A binder for this site on the DUF3862 domain-containing protein from Pseudomonadota faces a mixed chemical problem. Exposed aromatic and aliphatic side chains lie among positive charges, amides and open loop backbone, so covering the greasy surface also means accommodating polar groups that would otherwise bond to water.

Target sequence: MGRFRKAINTIFGIAILGGISYYTYNFASAESRIRAVCAEIQQGMTTKELQAFALTHGLSSFKLKESGINYVVETKTYGRFGCKVITESGFIKESEYNFAD

The starting design is a 93-residue minibinder that meets the target with two helices: SEEEEYLYEILSEIAKKHNKIIKALIAIQIILQKNIAELAKEVEEDDDDDDKFQLKIAKIQHILLQLIIIIVPILFKKQIKNYIKRFKEQYNQ

Folding the sequences together gives this model.
Amino acid sequence: MGRFRKAINTIFGIAILGGISYYTYNFASAESRIRAVCAEIQQGMTTKELQAFALTHGLSSFKLKESGINYVVETKTYGRFGCKVITESGFIKESEYNFAD
Amino acid sequence: SEEEEYLYEILSEIAKKHNKIIKALIAIQIILQKNIAELAKEVEEDDDDDDKFQLKIAKIQHILLQLIIIIVPILFKKQIKNYIKRFKEQYNQ
């Protein structure tokens, strides 16, 4: 039996366990992380500032509405965790944590 | 419309990432199956406990990878569903 094949088994083992651990950590920590992110979205921010904020925090969004409901959601947790952001006349009125079942 | 173009772009990026992940998992599956076949031949040539142990490990990894390949499309479908739900809530109110 070659040492090369033991190395292959070890590499696959690390990759599989690493992948499972990364996924589990991202989802287990997501509520706490995203609640903190949503709290940083403060009243008085413009929609342009929100767009820049989303980019730096790994969030995706649809086209932001000047007034109404907007969502910014975390891509690494597949859009399950995000913020519901209410805008009014191009400014943020409120932001709250939002989880998709 | 312009709103639907945003949705399409996001869904397209999600689909591209899913396709990359599936292709990578299939490639890993092929390499793992080849390694299992070679280990099985070495065990048939009457090698000792170390060869049997390595074969057992490789077979467990194969099962885990098969489960991952089944689960990933389910997560992808749920991701798509969640984005469409939020799009509707944002633009249908």

All structures and binding outcomes here come from a model, and none is measured. Each variant is made from, and compared with, the parent sequence, meaning the best design so far.

## Variant 1: Q54->D, N82->L

Q54->D and N82->L, both in helix 2, leave predicted binding about the same. D54 forms a salt bridge with target K6 but gives up the side-chain hydrogen bond to target N9. L82 adds contact with target G79 and R80, while binder Y83 loses its hydrogen bond to target S60. Gains and losses may cancel, and the parent sequence stays.

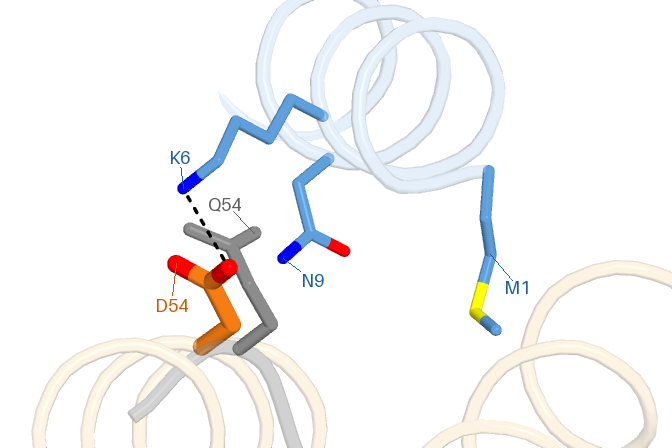
Q54->D beside target M1, K6 and N9, with the old side chain gray, the new one orange and target residues blue. Dashes in these pictures mark polar contacts in a single prediction; some don't hold up in repeat predictions, and the text doesn't count them.

## Variant 2: Q54->N, R86->F

The helix 2 pair Q54->N and R86->F is expected neither to help nor to hurt, and is not kept. The shorter N54 loses target K6 and holds target N9 only through its own backbone. F86 lies against target Y71, V73 and A100, surrendering arginine's hydrogen bonds to target G79, R80 and N98. Nonpolar contact plausibly compensates.

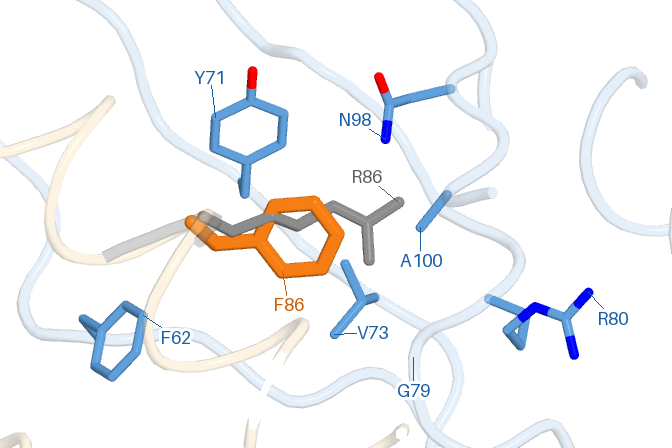
R86->F among target Y71, V73, G79, R80, N98 and A100.

## Variant 3: D47->E, Y83->R

With D47->E and Y83->R, the design is about as likely to bind, by the model. Loop position 47 has no lasting target contact in either form. In helix 2, R83 reproduces tyrosine's hydrogen bond to target S60 and its contacts with target F62 and V73, suggesting that a long side chain with a polar tip can replace the ring. Neither substitution is retained.

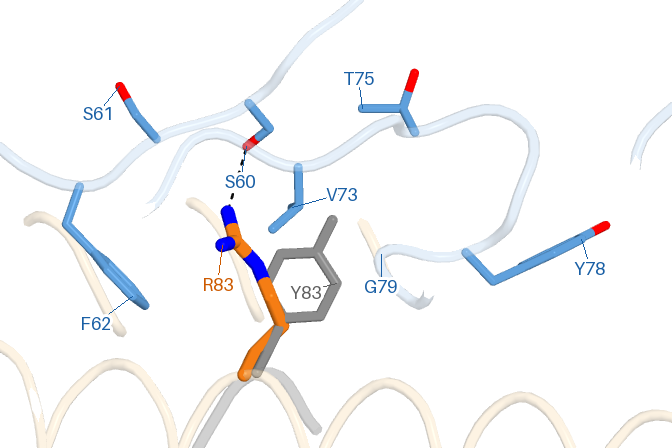
Y83->R near target S60, F62 and V73.

## Variant 4: L7->M, L32->A, D50->E

Combining L7->M, L32->A and D50->E gives a comparable predicted binder, so the parent sequence stands. In helix 1, M7 still meets target F62, but the small A32 only grazes target F12. In helix 2, the longer E50 reaches target K6 to form a salt bridge, perhaps offsetting the lost packing.

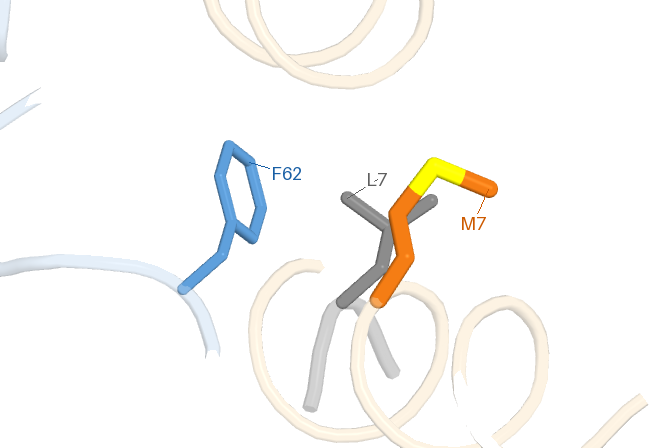
L7->M beside target F62.

## Variant 5: F87->Y

F87->Y in helix 2 makes no appreciable difference to predicted binding and is set aside. Either ring rests against target F62, and the added hydroxyl finds no hydrogen-bond partner on the target.

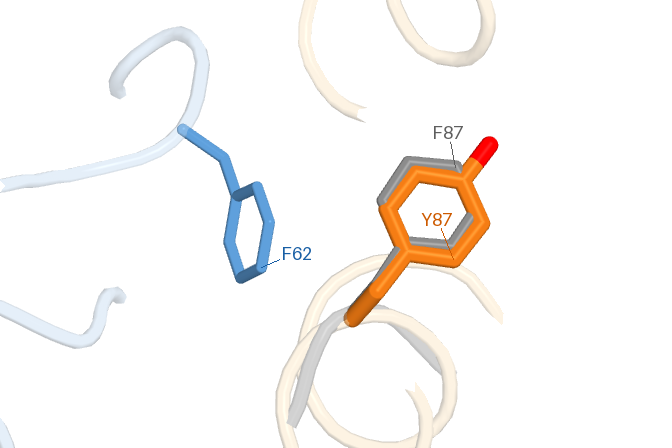
F87->Y beside target F62.

## Variant 6: D51->E

D51->E is likewise neutral by the model and is not adopted. Neither acid at this helix 2 position steadily touches the target. Elsewhere, binder E38 loses its salt bridge to target R5, a hint that this ion pair is dispensable.

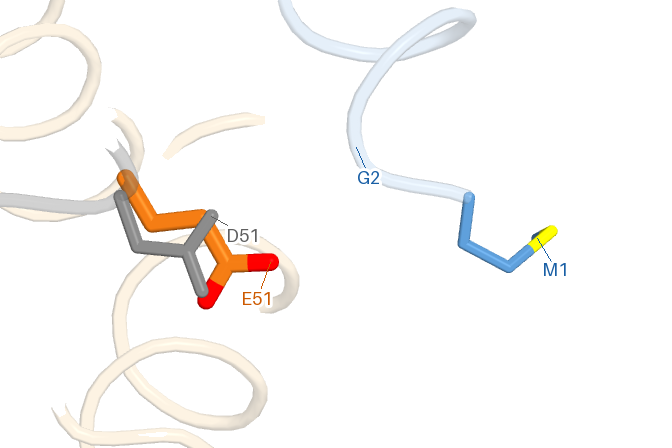
D51->E with target M1 and G2.

## Variant 7: I28->F

I28->F in helix 1 gives a better predicted binder. Isoleucine touches target F12, whereas the larger phenylalanine spans both F12 and I16, a turn apart on the target helix. Binder N35 also gains contact with target F12, and binder I68 with target I20. Fuller burial of this hydrophobic stripe is the likely benefit. F28 enters the parent sequence.

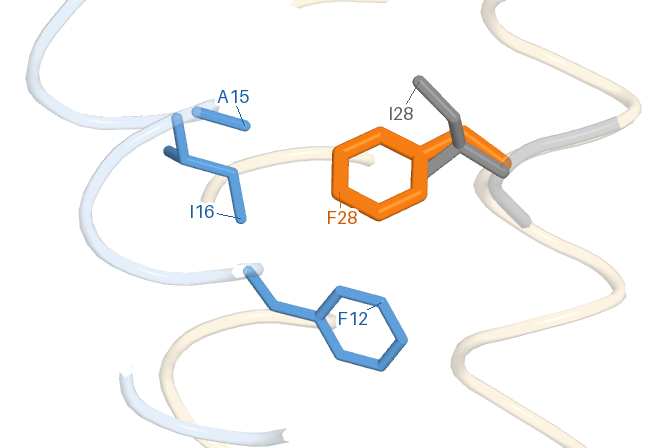
I28->F against target F12, A15 and I16.

## Variant 8: Q61->R, K78->Q

Together, Q61->R and K78->Q in helix 2 are expected to hurt, and both are dropped. R61 keeps glutamine's contacts, adding target G13 and a further hydrogen bond to target N9. Q78 removes a positive charge from beside target R80 but nearly loses touch with it. Meanwhile, binder N35 leaves target F12, and binder Q54 loses target K6 and its backbone hydrogen bond to target N9. The bulky arginine may unsettle its neighbors, though neither substitution is tested alone.

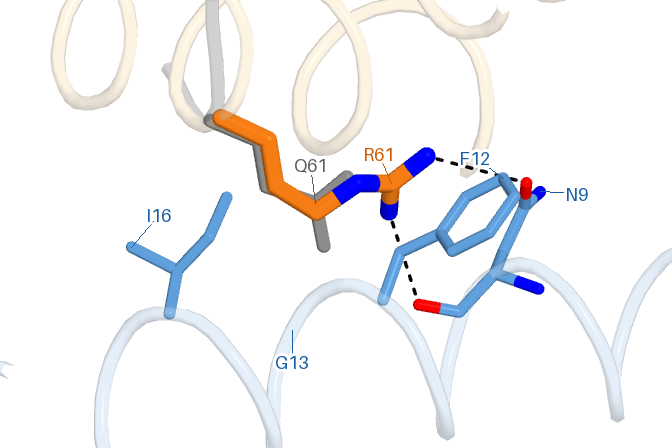
Q61->R among target N9, F12, G13 and I16.

## Variant 9: E38->Q

Predicted binding holds steady with E38->Q in helix 1. The amide still lies along target R5 but cannot form the salt bridge. Exposed ion pairs often contribute little because water competes for both partners, which may apply here. The parent sequence keeps E38.

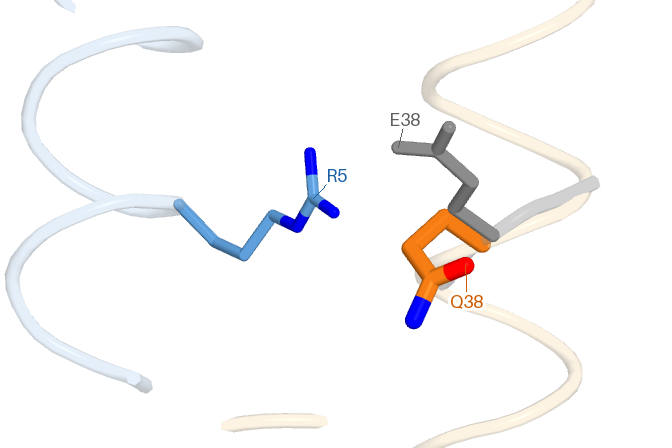
E38->Q beside target R5.

## Variant 10: I31->L, K78->M, R86->F

I31->L, K78->M and R86->F make the design more likely to bind, by the model, and all three are carried forward. In helix 1, L31 has less contact with target F12 than isoleucine does. In helix 2, M78 removes the like charge near target R80 while lying against both R80 and target Y78. Binder L75 shifts from target Y23 to Y78, and binder N82 hydrogen-bonds to that tyrosine's backbone.

F86 again exchanges hydrogen bonds for a nonpolar fit against target Y71, V73 and A100. Since R86->F also appears in the neutral variant 2, M78 is an attractive explanation, but no variant isolates it.

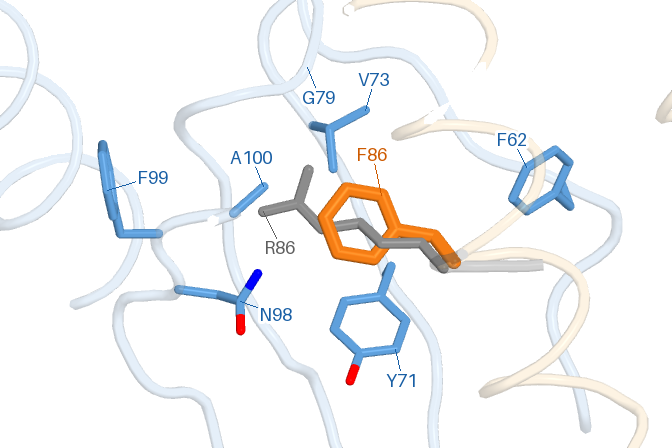
R86->F among target F62, Y71, V73 and A100.

## Variant 11: L7->M, L39->P, A58->E

A poorer predicted binder results from L7->M, L39->P and A58->E, so none is kept. M7 and P39 preserve contact with target F62 and R5, respectively. In helix 2, E58 even adds a salt bridge to target R5 and a hydrogen bond to target N9. Along helix 1, however, binder E2, F28 and N35 lose packing with target K63, A15 and I8. Proline lacks a backbone NH and may distort this helix.

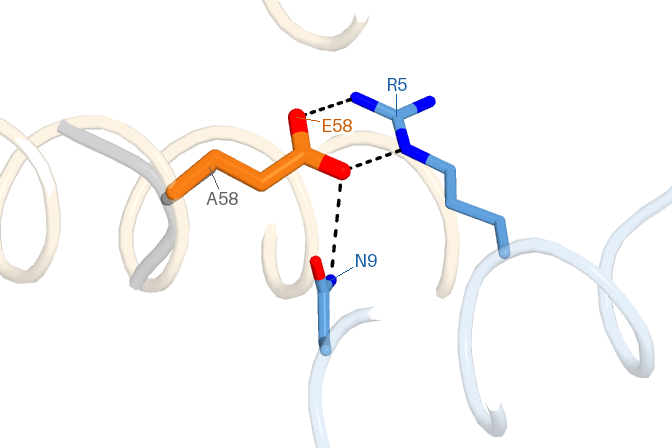
A58->E near target R5 and N9.

## Variant 12: Q79->I

Q79->I in helix 2 is expected to hurt, and Q79 stays. Isoleucine still touches target Y78, but binder L75 and M78 both lose that ring, and binder D50 loses a salt bridge to target K6. A side chain branched close to the backbone may fit poorly in the cluster around the tyrosine.

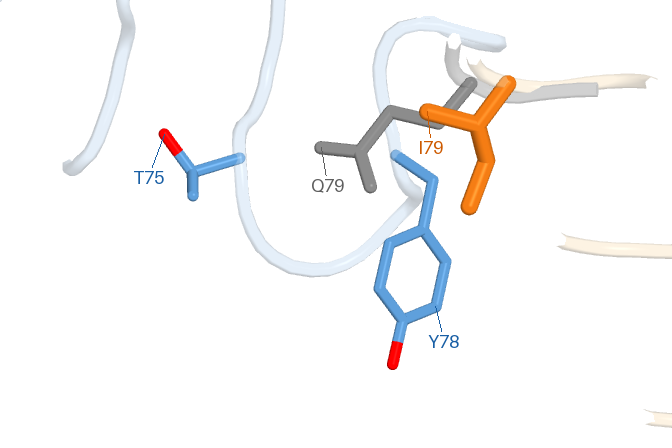
Q79->I beside target T75 and Y78.

## Variant 13: L39->Y, Q54->R, E89->D

With L39->Y, Q54->R and E89->D, the model finds binding less likely. Y39 gains hydrogen bonds to target N9 and the backbone of target R5. R54, however, abandons glutamine's bonds to target N9 and puts a positive charge beside target K6. Late in helix 2, the shorter D89 loses the hydrogen bond to target Y71. Repulsion and lost bonds plausibly outweigh the gains, and the variant is discarded.

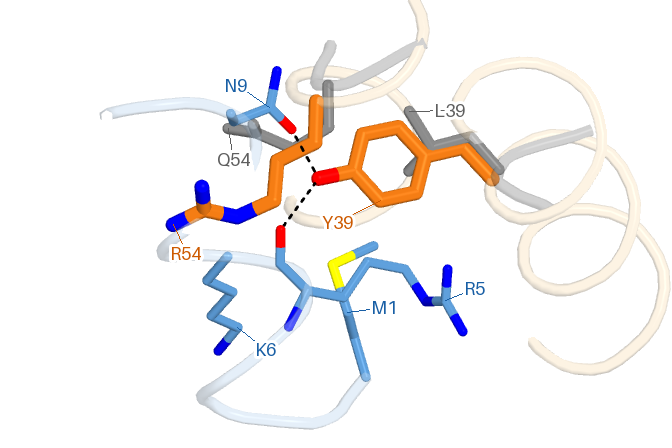
L39->Y and Q54->R near target M1, R5, K6 and N9.

## Variant 14: D50->N

D50->N, early in helix 2, yields a similar predicted binder and is not retained. The salt bridge to target K6 disappears, and asparagine makes no persistent contact in its place. As at binder position 38, this ion pair seems to count for little.

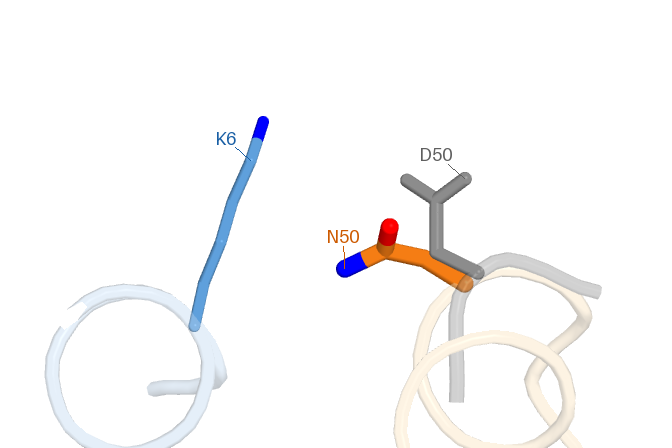
D50->N beside target K6.

## Variant 15: L7->M, E38->V, N82->H

Little change in binding is expected from L7->M, E38->V and N82->H. M7 maintains contact with target F62, and V38 touches target R5 without a salt bridge. H82 trades the hydrogen bond to the backbone of target Y78 for one to target R80, and also meets target A100, while binder M78 loses the tyrosine. The exchange appears even, and the parent sequence is unchanged.

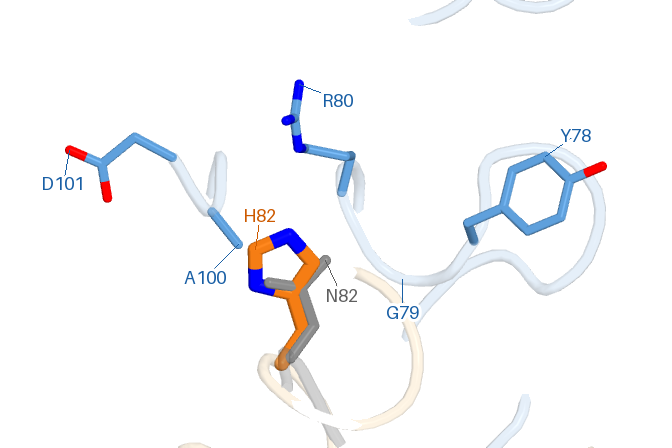
N82->H among target Y78, G79, R80 and A100.

## Variant 16: L32->K, N35->S, L75->F

L32->K, N35->S and L75->F produce a poorer predicted binder and are rejected. K32 keeps target F12 and bonds to target N9, and F75 adds contact with target F27. But the small S35 loses asparagine's hydrogen bonds to target R5 and N9, along with its contact with target I8 and F12. Binder F28 also parts from target A15 and I16. A looser fit of helix 1 is the probable cause, though the substitutions cannot be separated.

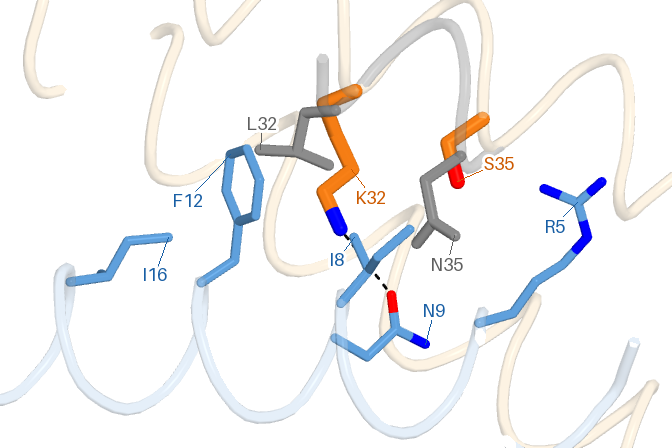
N35->S and L32->K facing target R5, I8, N9, F12 and I16.

## Variant 17: L7->V, Q61->T, F86->I

After L7->V, Q61->T and F86->I, the design is far less likely to bind, by the model, and the parent sequence stays. V7 still meets target F62. T61 keeps target F12 and I16 but loses the hydrogen bond to the backbone of target N9. I86 exchanges target A100 for F62, and binder E2 loses its salt bridge to target K63. These changes hardly explain so large a drop. All three new residues are beta-branched, which may weaken the helices.

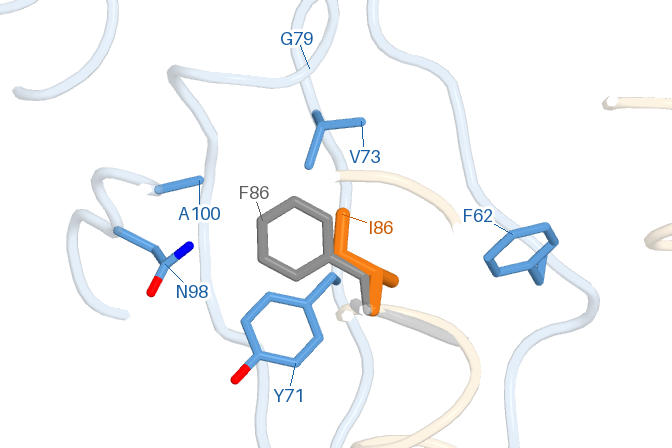
F86->I among target F62, Y71, V73 and A100.

## Variant 18: I10->L, L39->A

I10->L and L39->A, both in helix 1, are expected to help and join the parent sequence. L10 reaches target S60 as well as F62. A39 still touches target R5, and binder E42 and Q54 now settle against that arginine, although binder E38 packs less closely and the bridge from binder D50 to target K6 is lost. A better loop fit or less crowding around the arginine could be responsible.

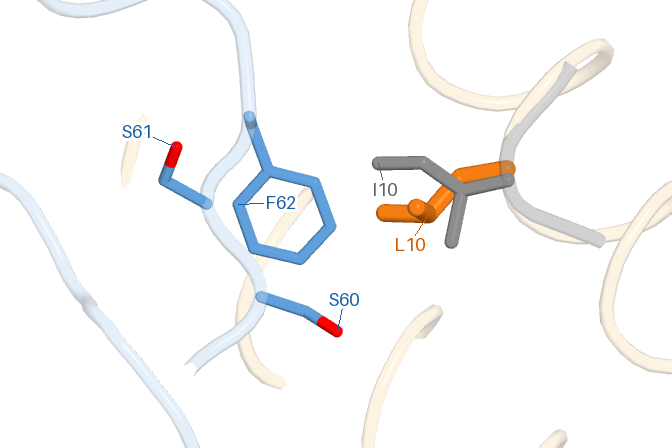
I10->L beside target S60, S61 and F62.

## The resulting design

Variant 18 is the best design overall, a far better predicted binder than the start, with a confidently modelled interface. It carries I10->L, I28->F, I31->L, L39->A, K78->M and R86->F.

Final sequence: SEEEEYLYELLSEIAKKHNKIIKALIAFQILLQKNIAEAAKEVEEDDDDDDKFQLKIAKIQHILLQLIIIIVPILFKMQIKNYIKFFKEQYNQ

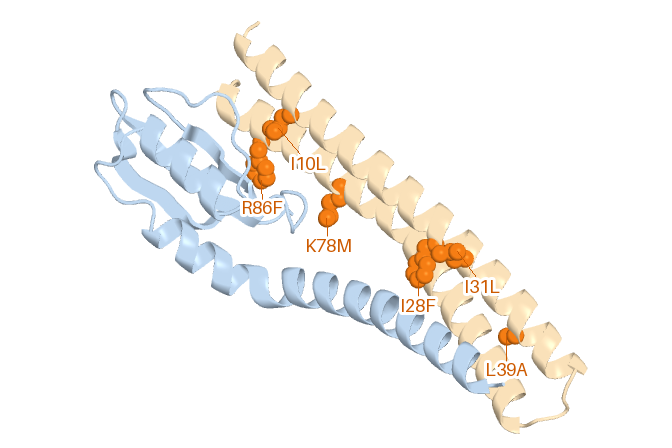
The final complex, with the target pale blue, the binder pale orange and side chains that differ from the start as orange spheres.

## What this target wants

Along the target helix, the predictions favor broad hydrophobic cover of F12, A15, I16 and I20. Binder F28, the only substitution to help when tested alone, provides this with L32, L64 and I68. Next to them, the binder amides N35, Q54 and Q61 hydrogen-bond to target N9, and a small alanine suffices at position 39.

At the target loops, the favored design surrounds target F62 with the aromatic and aliphatic binder residues Y6, L7, L10, Y83, F86 and F87, though arginine at 83 or 86 is tolerated. Binder L75, an uncharged M78, Q79 and N82 gather around target Y78, while binder E89, Q90 and Y91 supply hydrogen bonds to target Y71 and the nearby backbone.

Individual salt bridges from binder positions 38 and 50 appear optional. The predictions disfavor isoleucine at 79 and, with less certainty because they come in combinations, proline at 39, arginine at 54 or 61, lysine at 32 with serine at 35, and beta-branched residues together at 7, 61 and 86.